# Nanobody variants against a winged helix DNA-binding protein

The target is a winged helix DNA-binding protein from Actinomycetes.

Target sequence: MTGVPQLDPVIHAQARLRVTATLATLCEGDRITFPRLQELLDMTAGNLSTHLRKLEEAGYVVITKAHERRTPVTYAELTRAGRRAFEDYTAALRSLLAPDAATGDPVGTDGLGADRDAAENGTRR

Starting nanobody, numbered sequentially along the chain: QLQLVESGGGLVQAGGSMRLSCAASRNIDAPLVGWHRQAPGKQRELVAQILVPSTEYKDSVKGRFTISRDNTKNTVYLQMNSLKVEDTAVYYCAALEFEGLKLYWGQGTQVTVSS

The predicted pose of the binder on its target:
């Protein structure tokens, strides 16, 4: 089956899409603390840390460790490449629901097309 | 296997309101959920969709229709206000799941707007 757009596998996961999308709501150049991001996403620290590392390895996120008022603070920021990758991902998703280049009929069961004509004989309004 | 069941359609006078529901048989793990419609003899068209984190609407329904989602009930809604005769169509719920990029459609619910 050709015609399905390539979806970025780093972004194509529920947790990483949620992280990336949340970071994309910030203005370019803005960063967010790890605890604030964790709160917005309702993720465990370990889960968020794992996904941020994957995004960082792809070049989509920058992680900065600093100190604020005697407290270690970790910041996350979406890179320009990460923002472009997120925009490309959303464009690819929209194209999957574009009119009838590759998708089947909007009836209840995909893959069983022949029975739709036969199964509707019982009652008609 | 994900099943989507639309409800809430029927007959309504122009200017009226109606709310459609799309109940999913399990939690929808999907980057994209939405509503499409098909009028007789016409191609199916997008009406509204939730594409994390944004919502998107067909231009002709902006300000009149609102899509929303209640994850605790595994349900997607379409609130339709200020209905027009040209909104008459079968309305379908769609979801595109993360795993396998599986696209699921409901059976459709008829909305008929009378003048």
């Amino acid at each position: 089956m050709t015609g399905v757009p390539q979806l970025d596998p780093v972004i194509h996961a529920q947790a990483r899409l949620r992280v990336t999308a949340t970071l994309a709501t910030l203005c370019e150049g803005d960063r967010i603390t790890f605890p604030r991001l964790q709160e917005l996403l309702d993720m465990t620290a370990g889960n968020l840390s794992t996904h941020l590392r994957k995004l960082e390895e792809a070049g989509y996120v920058v992680i900065t460790k600093a100190h604020e008022r005697r407290t270690p603070v970790t910041y996350a920021e979406l890179t320009r490449a990460g923002r472009r990758a997120f925009e490309d991902y959303t464009a690819a998703l929209r194209s999957l629901l574009a009119p009838d280049a590759a998708t089947g009929d909007p009836v209840g069961t995909d893959g069983l097309g022949a029975d739709r004509d036969a199964a509707e004989n019982g009652t008609r309004r | 296997q994900l099943q989507l069941v639309e409800s809430g359609g029927g007959l309504v006078q122009a200017g009226g309101s109606m709310r459609l529901s799309c109940a999913a048989s399990r939690n929808i793990d999907a980057p994209l959920v939405g509503w499409h419609r098909q009028a007789p003899g016409k191609q199916r068209e997008l009406v509204a969709q939730i594409l994390v984190p944004s919502t998107e609407y067909k231009d002709s329904v902006k300000g009149r229709f609102t899509i929303s989602r209640d994850n605790t009930k595994n349900t997607v809604y379409l609130q339709m206000n200020s209905l027009k005769v040209e909104d008459t169509a079968v309305y379908y719920c769609a979801a595109l799941e993360f795993e396998g990029l599986k696209l699921y459609w409901g059976q459709g619910t008829q909305v008929t707007v009378s003048s």

Every structure and binding outcome here comes from computation, and none from measurement.

## CDR3 beside target Leu7, His12 and Leu97

What does Leu101Ser do to the binder, whose CDR3 leucine rests against target Leu7 and His12? The variant is predicted to bind far better than the start and becomes the incumbent, the design on which further substitutions are made. Ser101 forms a hydrogen bond to target His12. A small polar side chain probably fits beside this target loop more easily than a bulky hydrophobic one.

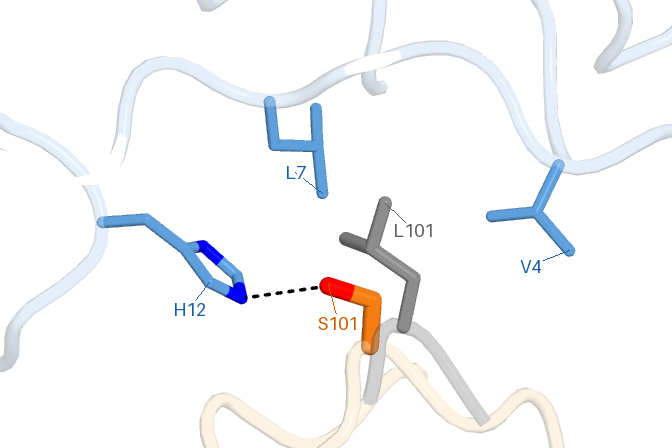
Leu101Ser is shown with the old side chain in gray, the new one in orange, and target Val4, Leu7 and His12 in blue. Here and below, any dashes link polar atoms that lie close in one sampled model; only those that persist from model to model count as bonds in the text.

How does Leu103Ile fare, where the binder's leucine touches target Leu97? Predicted binding improves, and the substitution is carried forward. Ile103 reaches target Leu96 as well as Leu97, so its different branching may suit the helix surface in this pose.

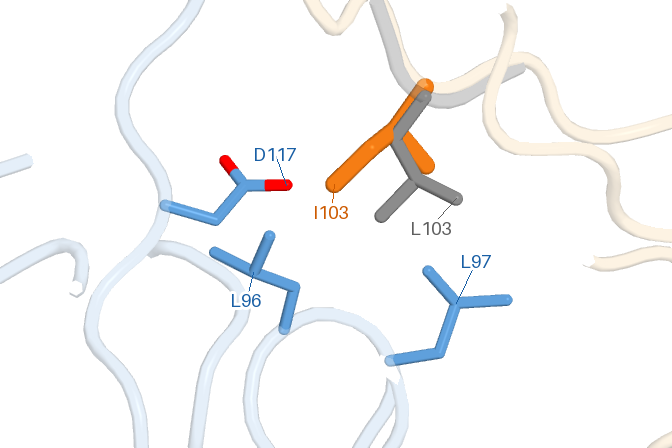
Leu103Ile appears beside target Leu96 and Leu97.

What follows from Tyr57Val/Ser101Arg/Ile103Val? Binder Tyr57 has no stable target contact, Ser101 bonds to target His12, and Ile103 meets target Leu96 and Leu97. This variant is predicted to bind far worse, so the incumbent stays. Arg101 lies against target Val4 and Leu7 without the histidine bond, and Val103 keeps only target Leu97, although binder Asp29 gains a hydrogen bond to target Gln14. Renewed bulk at 101 is a plausible cause, but the substitutions cannot be separated.

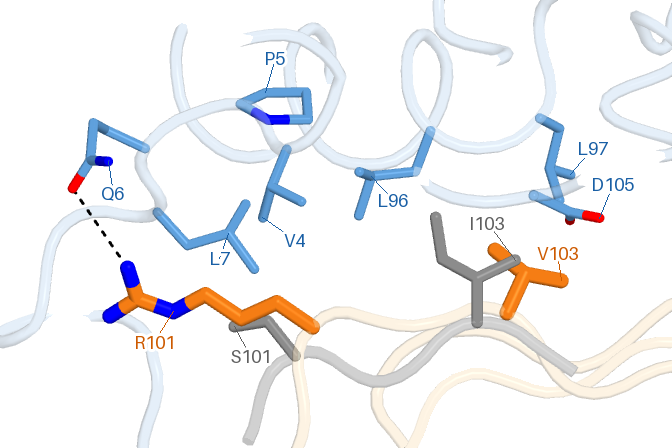
Ser101Arg and Ile103Val are drawn with target residues including Val4, Leu7, Leu96 and Leu97.

## CDR2 against the target helices

How does CDR2 respond to Leu51Val/Val52Pro/Pro53Leu? Binder Leu51 contacts target Thr90, Leu93 and Arg94; Val52 grazes target Ala21, Phe86 and Thr90; and Pro53 sits on target Phe86. The combination is predicted to bind better and becomes the incumbent.

Val51 retains target Thr90 and Arg94, Pro52 settles against target Leu17, Phe86 and Leu93, and Leu53 spans target Ala21, Ala24, Thr25 and Phe86. Elsewhere, binder Asp29 gains a hydrogen bond to target Gln14, while binder Leu96 leaves target Leu93. Fuller coverage of this largely nonpolar surface probably helps, though the credit belongs to the set.

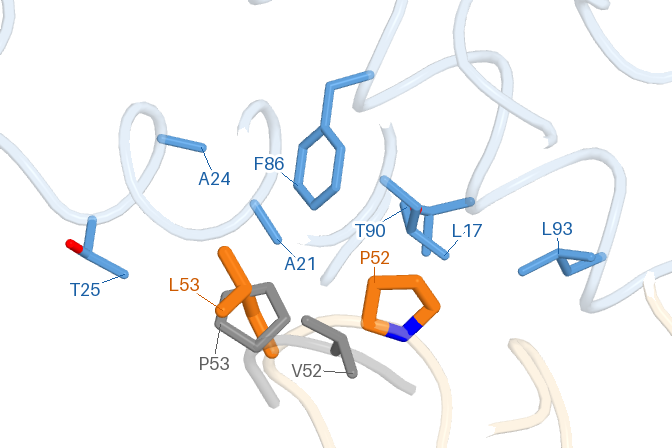
Val52Pro and Pro53Leu are shown among target residues including Leu17, Ala21, Thr25, Phe86 and Leu93.

What happens with Leu53Tyr, which replaces the leucine lying across target Ala21, Ala24, Thr25 and Phe86? Binding is predicted to be far worse, and leucine stays. Tyr53 touches target Ala21, Thr22 and Thr25 and hydrogen-bonds to Thr22, but gives up Ala24 and Phe86. The new bond apparently cannot make up for leucine's hydrophobic fit.

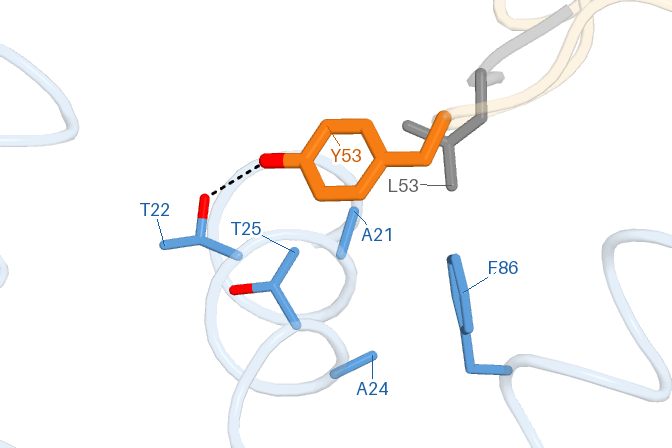
Leu53Tyr is drawn with target Ala21, Thr22, Ala24, Thr25 and Phe86.

## CDR1 and CDR3 around target His12 and the leucine patch

What is the effect of Asn27Leu/Leu96Val/Ile103Leu? Binder Asn27 brushes target Gln14, binder Leu96 meets the target's own Leu96, and Ile103 contacts target Leu96 and Leu97. The variant is predicted to bind better, and all three substitutions are kept.

Leu27 has no persistent contact, Val96 only skims target Leu7, His12 and Leu96, and Leu103 touches target Leu97. As the pose shifts, binder His36 gains a hydrogen bond to the backbone of target Leu97, and the backbone of binder Glu97 gains one to target His12. These bonds may explain the gain. Since isoleucine wins at 103 when changed alone, the return to leucine need not be helpful in itself.

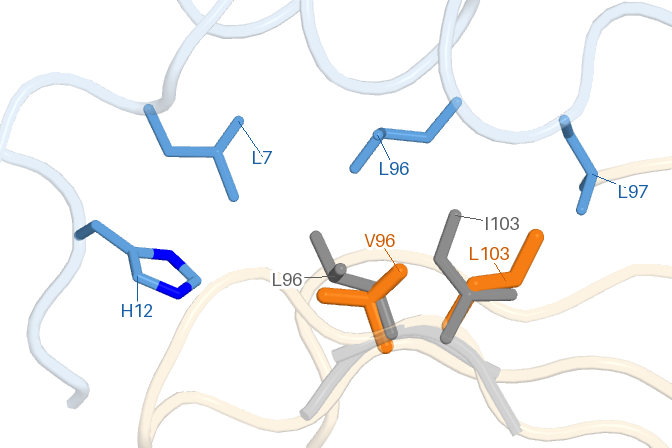
Binder substitutions Leu96Val and Ile103Leu appear with target Leu7, His12, Leu96 and Leu97.

Does Gly100Gln matter, given that the glycine's backbone hydrogen-bonds to target His12? Predicted binding is about the same, and the incumbent remains. Gln100 makes no lasting target contact, which suggests that this particular backbone bond is dispensable.

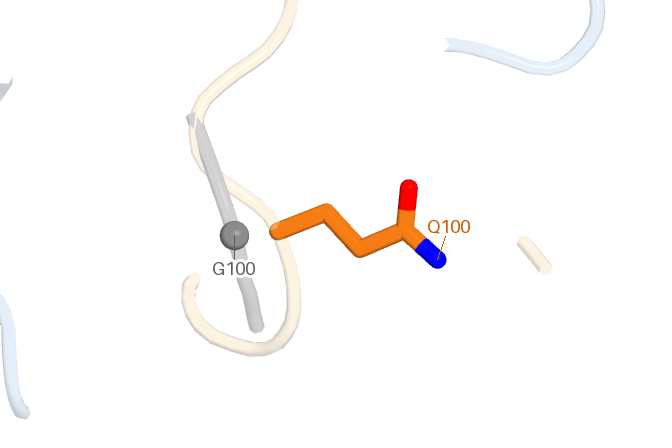
Gly100Gln is shown with no target residue near enough to draw.

What comes of Leu32Asp/Phe98Tyr/Leu103Asp? Binder Leu32 contacts target Leu93 and Leu97, and Leu103 shares the latter. Binder Phe98 lies along target His12, Ala13, Gln14 and Leu17, with a backbone hydrogen bond to His12. The variant is predicted to bind far worse and is dropped. It cannot be placed reliably on the target, so its contacts are unknown. Putting carboxylates against leucines is probably costly, because they must shed water without finding polar partners. The tyrosine's share is unresolved.

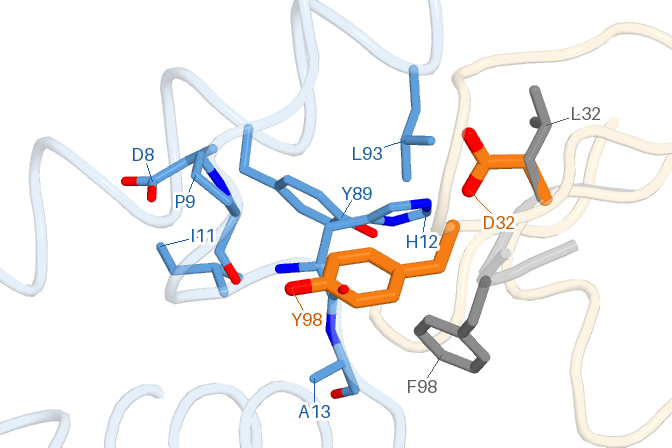
Leu32Asp and Phe98Tyr are overlaid on the incumbent's pose, near target residues including His12, Ala13, Tyr89 and Leu93.

How does Glu56Ser/Glu97Tyr/Phe98Leu compare? Binder Glu56 forms a salt bridge with target Arg94, the backbones of Glu97 and Phe98 bond to target His12, and Phe98 reaches as far as target Leu17. The prediction is for worse binding, leaving the incumbent in place. In a different pose, both backbone bonds survive, but Leu98 misses target Leu17 and Ser56 merely grazes target Gly104. Losing either the salt bridge or the aromatic ring could account for the decline.

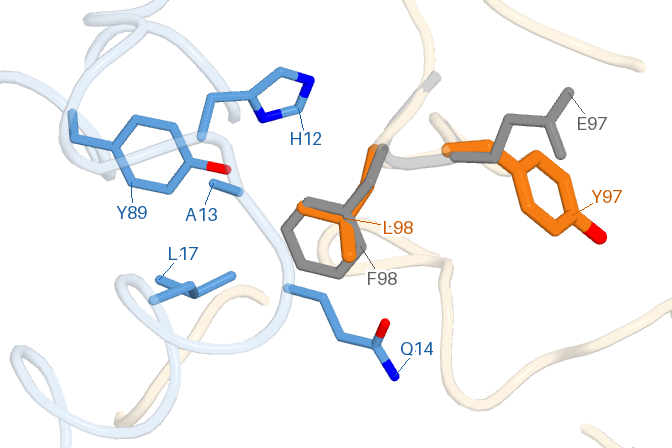
Glu97Tyr and Phe98Leu are drawn with target His12, Ala13, Gln14, Leu17 and Tyr89.

What does Ser101Ile change, now that the serine rests against target Leu7? This variant is predicted to bind worse, so serine is retained. Ile101 also touches target Leu7, while binder Ala94 and Val96 gain contact with target Leu97 and Leu96, respectively. The contacts alone do not explain the result, but it agrees with a preference for a small polar residue at 101.

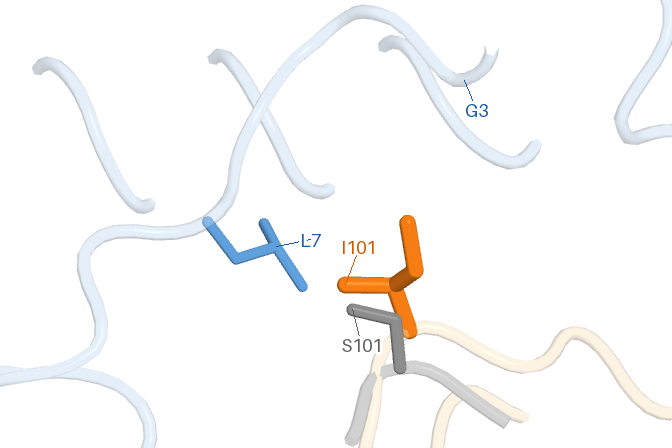
Ser101Ile appears beside target Gly3 and Leu7.

How does Pro31Glu affect CDR1, where the proline sits against target Tyr89 and Leu93? Predicted binding is far worse, and the incumbent stands. Glu31 finds no stable partner, and binder Phe98 loses its backbone bond to target His12. Proline likely supplies both a nonpolar surface and a loop shape that the flexible, charged glutamate cannot.

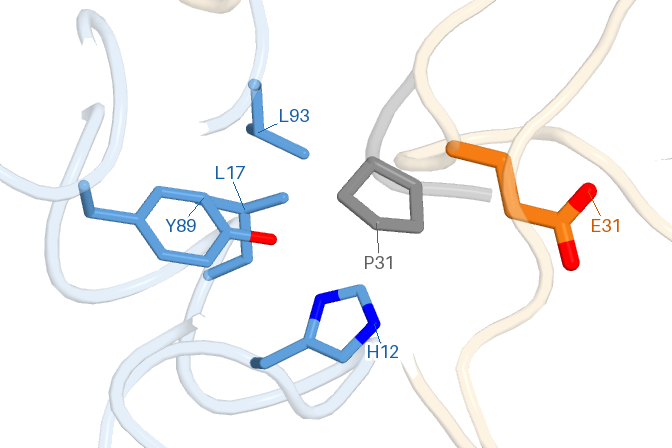
Pro31Glu is shown with target His12, Leu17, Tyr89 and Leu93.

## CDR2 around target Thr90 and Arg94

What happens when Glu56Arg reverses the charge of the residue paired with target Arg94? The variant is predicted to bind far worse and is set aside. Arg56 touches target Val107 but brings a positive charge close to Arg94. Binder Ser54 gains a hydrogen bond to that arginine, and Val51 and Val96 add nonpolar contacts, yet trading attraction for repulsion probably outweighs them.

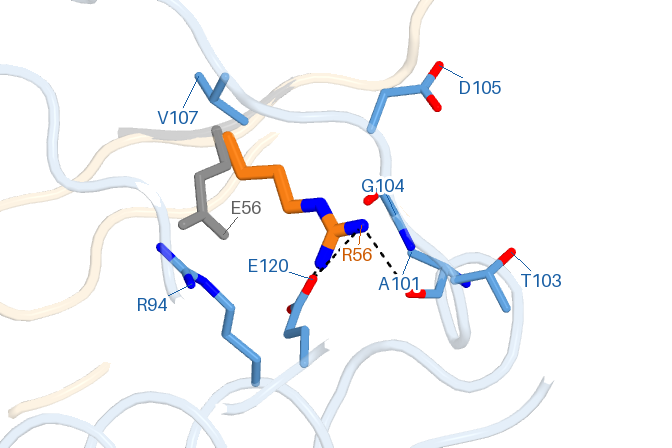
Glu56Arg is drawn with target residues including Arg94, Gly104 and Val107.

Where does Gln49Glu/Val51Gln/Phe98Thr lead? Binder Gln49 touches target Leu97, Val51 meets target Thr90 and Arg94, and Phe98 covers target His12, Ala13, Gln14 and Leu17. Far worse binding is predicted, and none of these substitutions is kept.

Glu49 forms a salt bridge with target Arg94, and Gln51 hydrogen-bonds to the backbone of target Thr90. However, Thr98 retains only its backbone bond to target His12, binder Pro31 leaves target Tyr89, and binder Pro52 leaves target Phe86 and Leu93. Taken together, the new polar contacts seem a poor exchange for the lost packing.

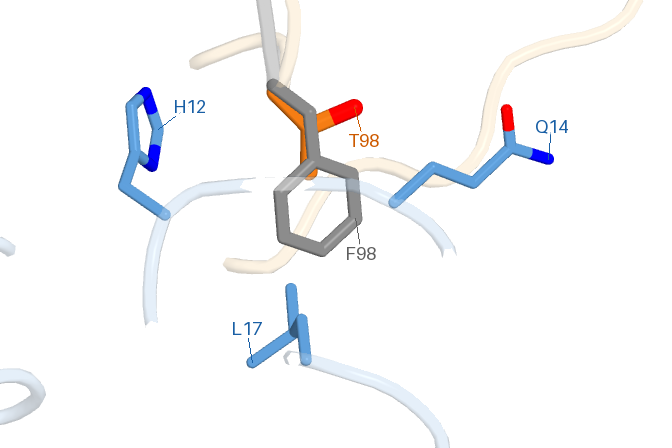
Phe98Thr appears with target His12, Gln14 and Leu17.

What about Val33Ser/Val51Ile/Pro52Val? Binder Val33 brushes target Leu97, Val51 contacts target Thr90 and Arg94, and Pro52 lies against target Leu17, Phe86 and Leu93. The variant is predicted to bind worse than the incumbent, which stays. Ile51 picks up target Leu93 as Val52 loses it, and Ser33 has no regular contact. Binder Val96 gains target Leu96, but Leu53 slips off target Thr25 and Phe86, and His36 loses its hydrogen bond. Proline at 52 may help position its neighbor, although this variant does not isolate that effect.

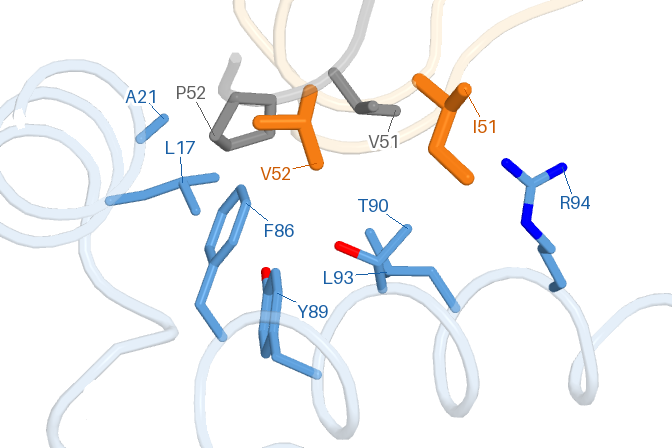
Val51Ile and Pro52Val are shown among target residues including Leu17, Phe86, Thr90, Leu93 and Arg94.

## The edges of the interface

What does Gly100Ser do at the glycine whose backbone bonds to target His12? Predicted binding is essentially unchanged, and glycine stays. Like glutamine, serine makes no sustained target contact, again suggesting a tolerant position.

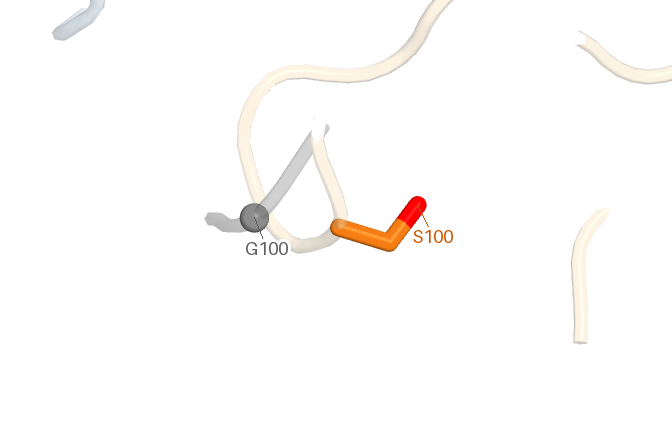
Gly100Ser is shown without target residues, as none lies close enough.

How does Asp29Gly/Val33Met/Ser54Phe fare? Binder Asp29 rests on target Gln14 and hydrogen-bonds to it, while Val33 and Ser54 lightly touch target Leu97 and Arg94, respectively. The variant is predicted to bind far worse, so the incumbent holds.

Phe54 lies against target Thr90 and Arg94, and binder Val96 gains target Leu96. Meanwhile Gly29 only skims target Gln14, Met33 has no stable contact, binder His36 loses its hydrogen bond, and Leu53 leaves target Thr25. The lost bonds and a more flexible CDR1 may contribute, but no single substitution can be blamed.

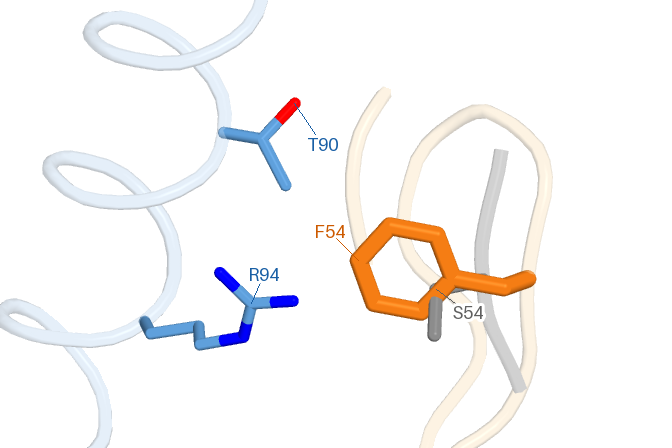
Ser54Phe is drawn beside target Thr90 and Arg94.

## The whole interface

The best design overall carries Asn27Leu/Leu51Val/Val52Pro/Pro53Leu/Leu96Val/Ser101 in place of the starting residues, with position 103 back at leucine. It is predicted to bind far better than the start, and its interface is modelled with confidence.

Final sequence: QLQLVESGGGLVQAGGSMRLSCAASRLIDAPLVGWHRQAPGKQRELVAQIVPLSTEYKDSVKGRFTISRDNTKNTVYLQMNSLKVEDTAVYYCAAVEFEGSKLYWGQGTQVTVSS

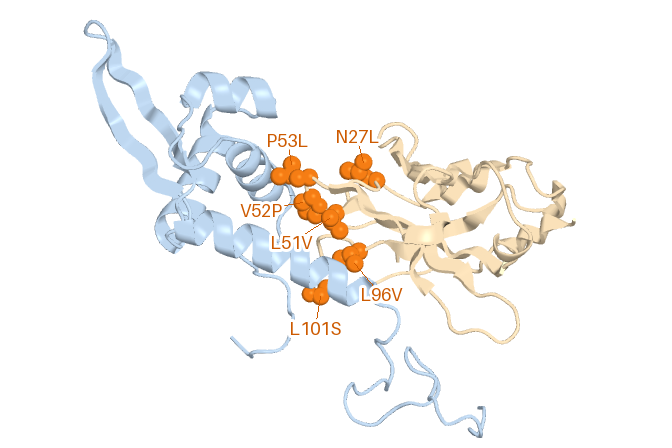
The whole complex shows the target in pale blue and the binder in pale orange, with side chains that differ from the start as orange spheres.

The predictions favor a binder that covers the target's helices with well-fitted nonpolar side chains. Binder Pro31, Leu32 and Leu103 cover target Tyr89, Leu93 and Leu97, with binder His36, Leu46, Gln49 and Trp105 also surrounding Leu97. In CDR2, the favored set is valine at 51, proline at 52 and leucine at 53. Binder Phe98 spans target His12 to Leu17, though its ring is only ever replaced alongside other substitutions.

Around this core, the predictions favor an acidic residue at binder position 56 facing target Arg94 and a small polar one at 101. The best design also has hydrogen bonds from Asp29 to target Gln14 and from the CDR3 backbone to target His12, while position 100 accepts glycine, serine or glutamine. The predictions argue against charge on the leucine patch, tyrosine at 53, arginine at 56, bulk at 101, and new polar bonds gained at the expense of hydrophobic packing.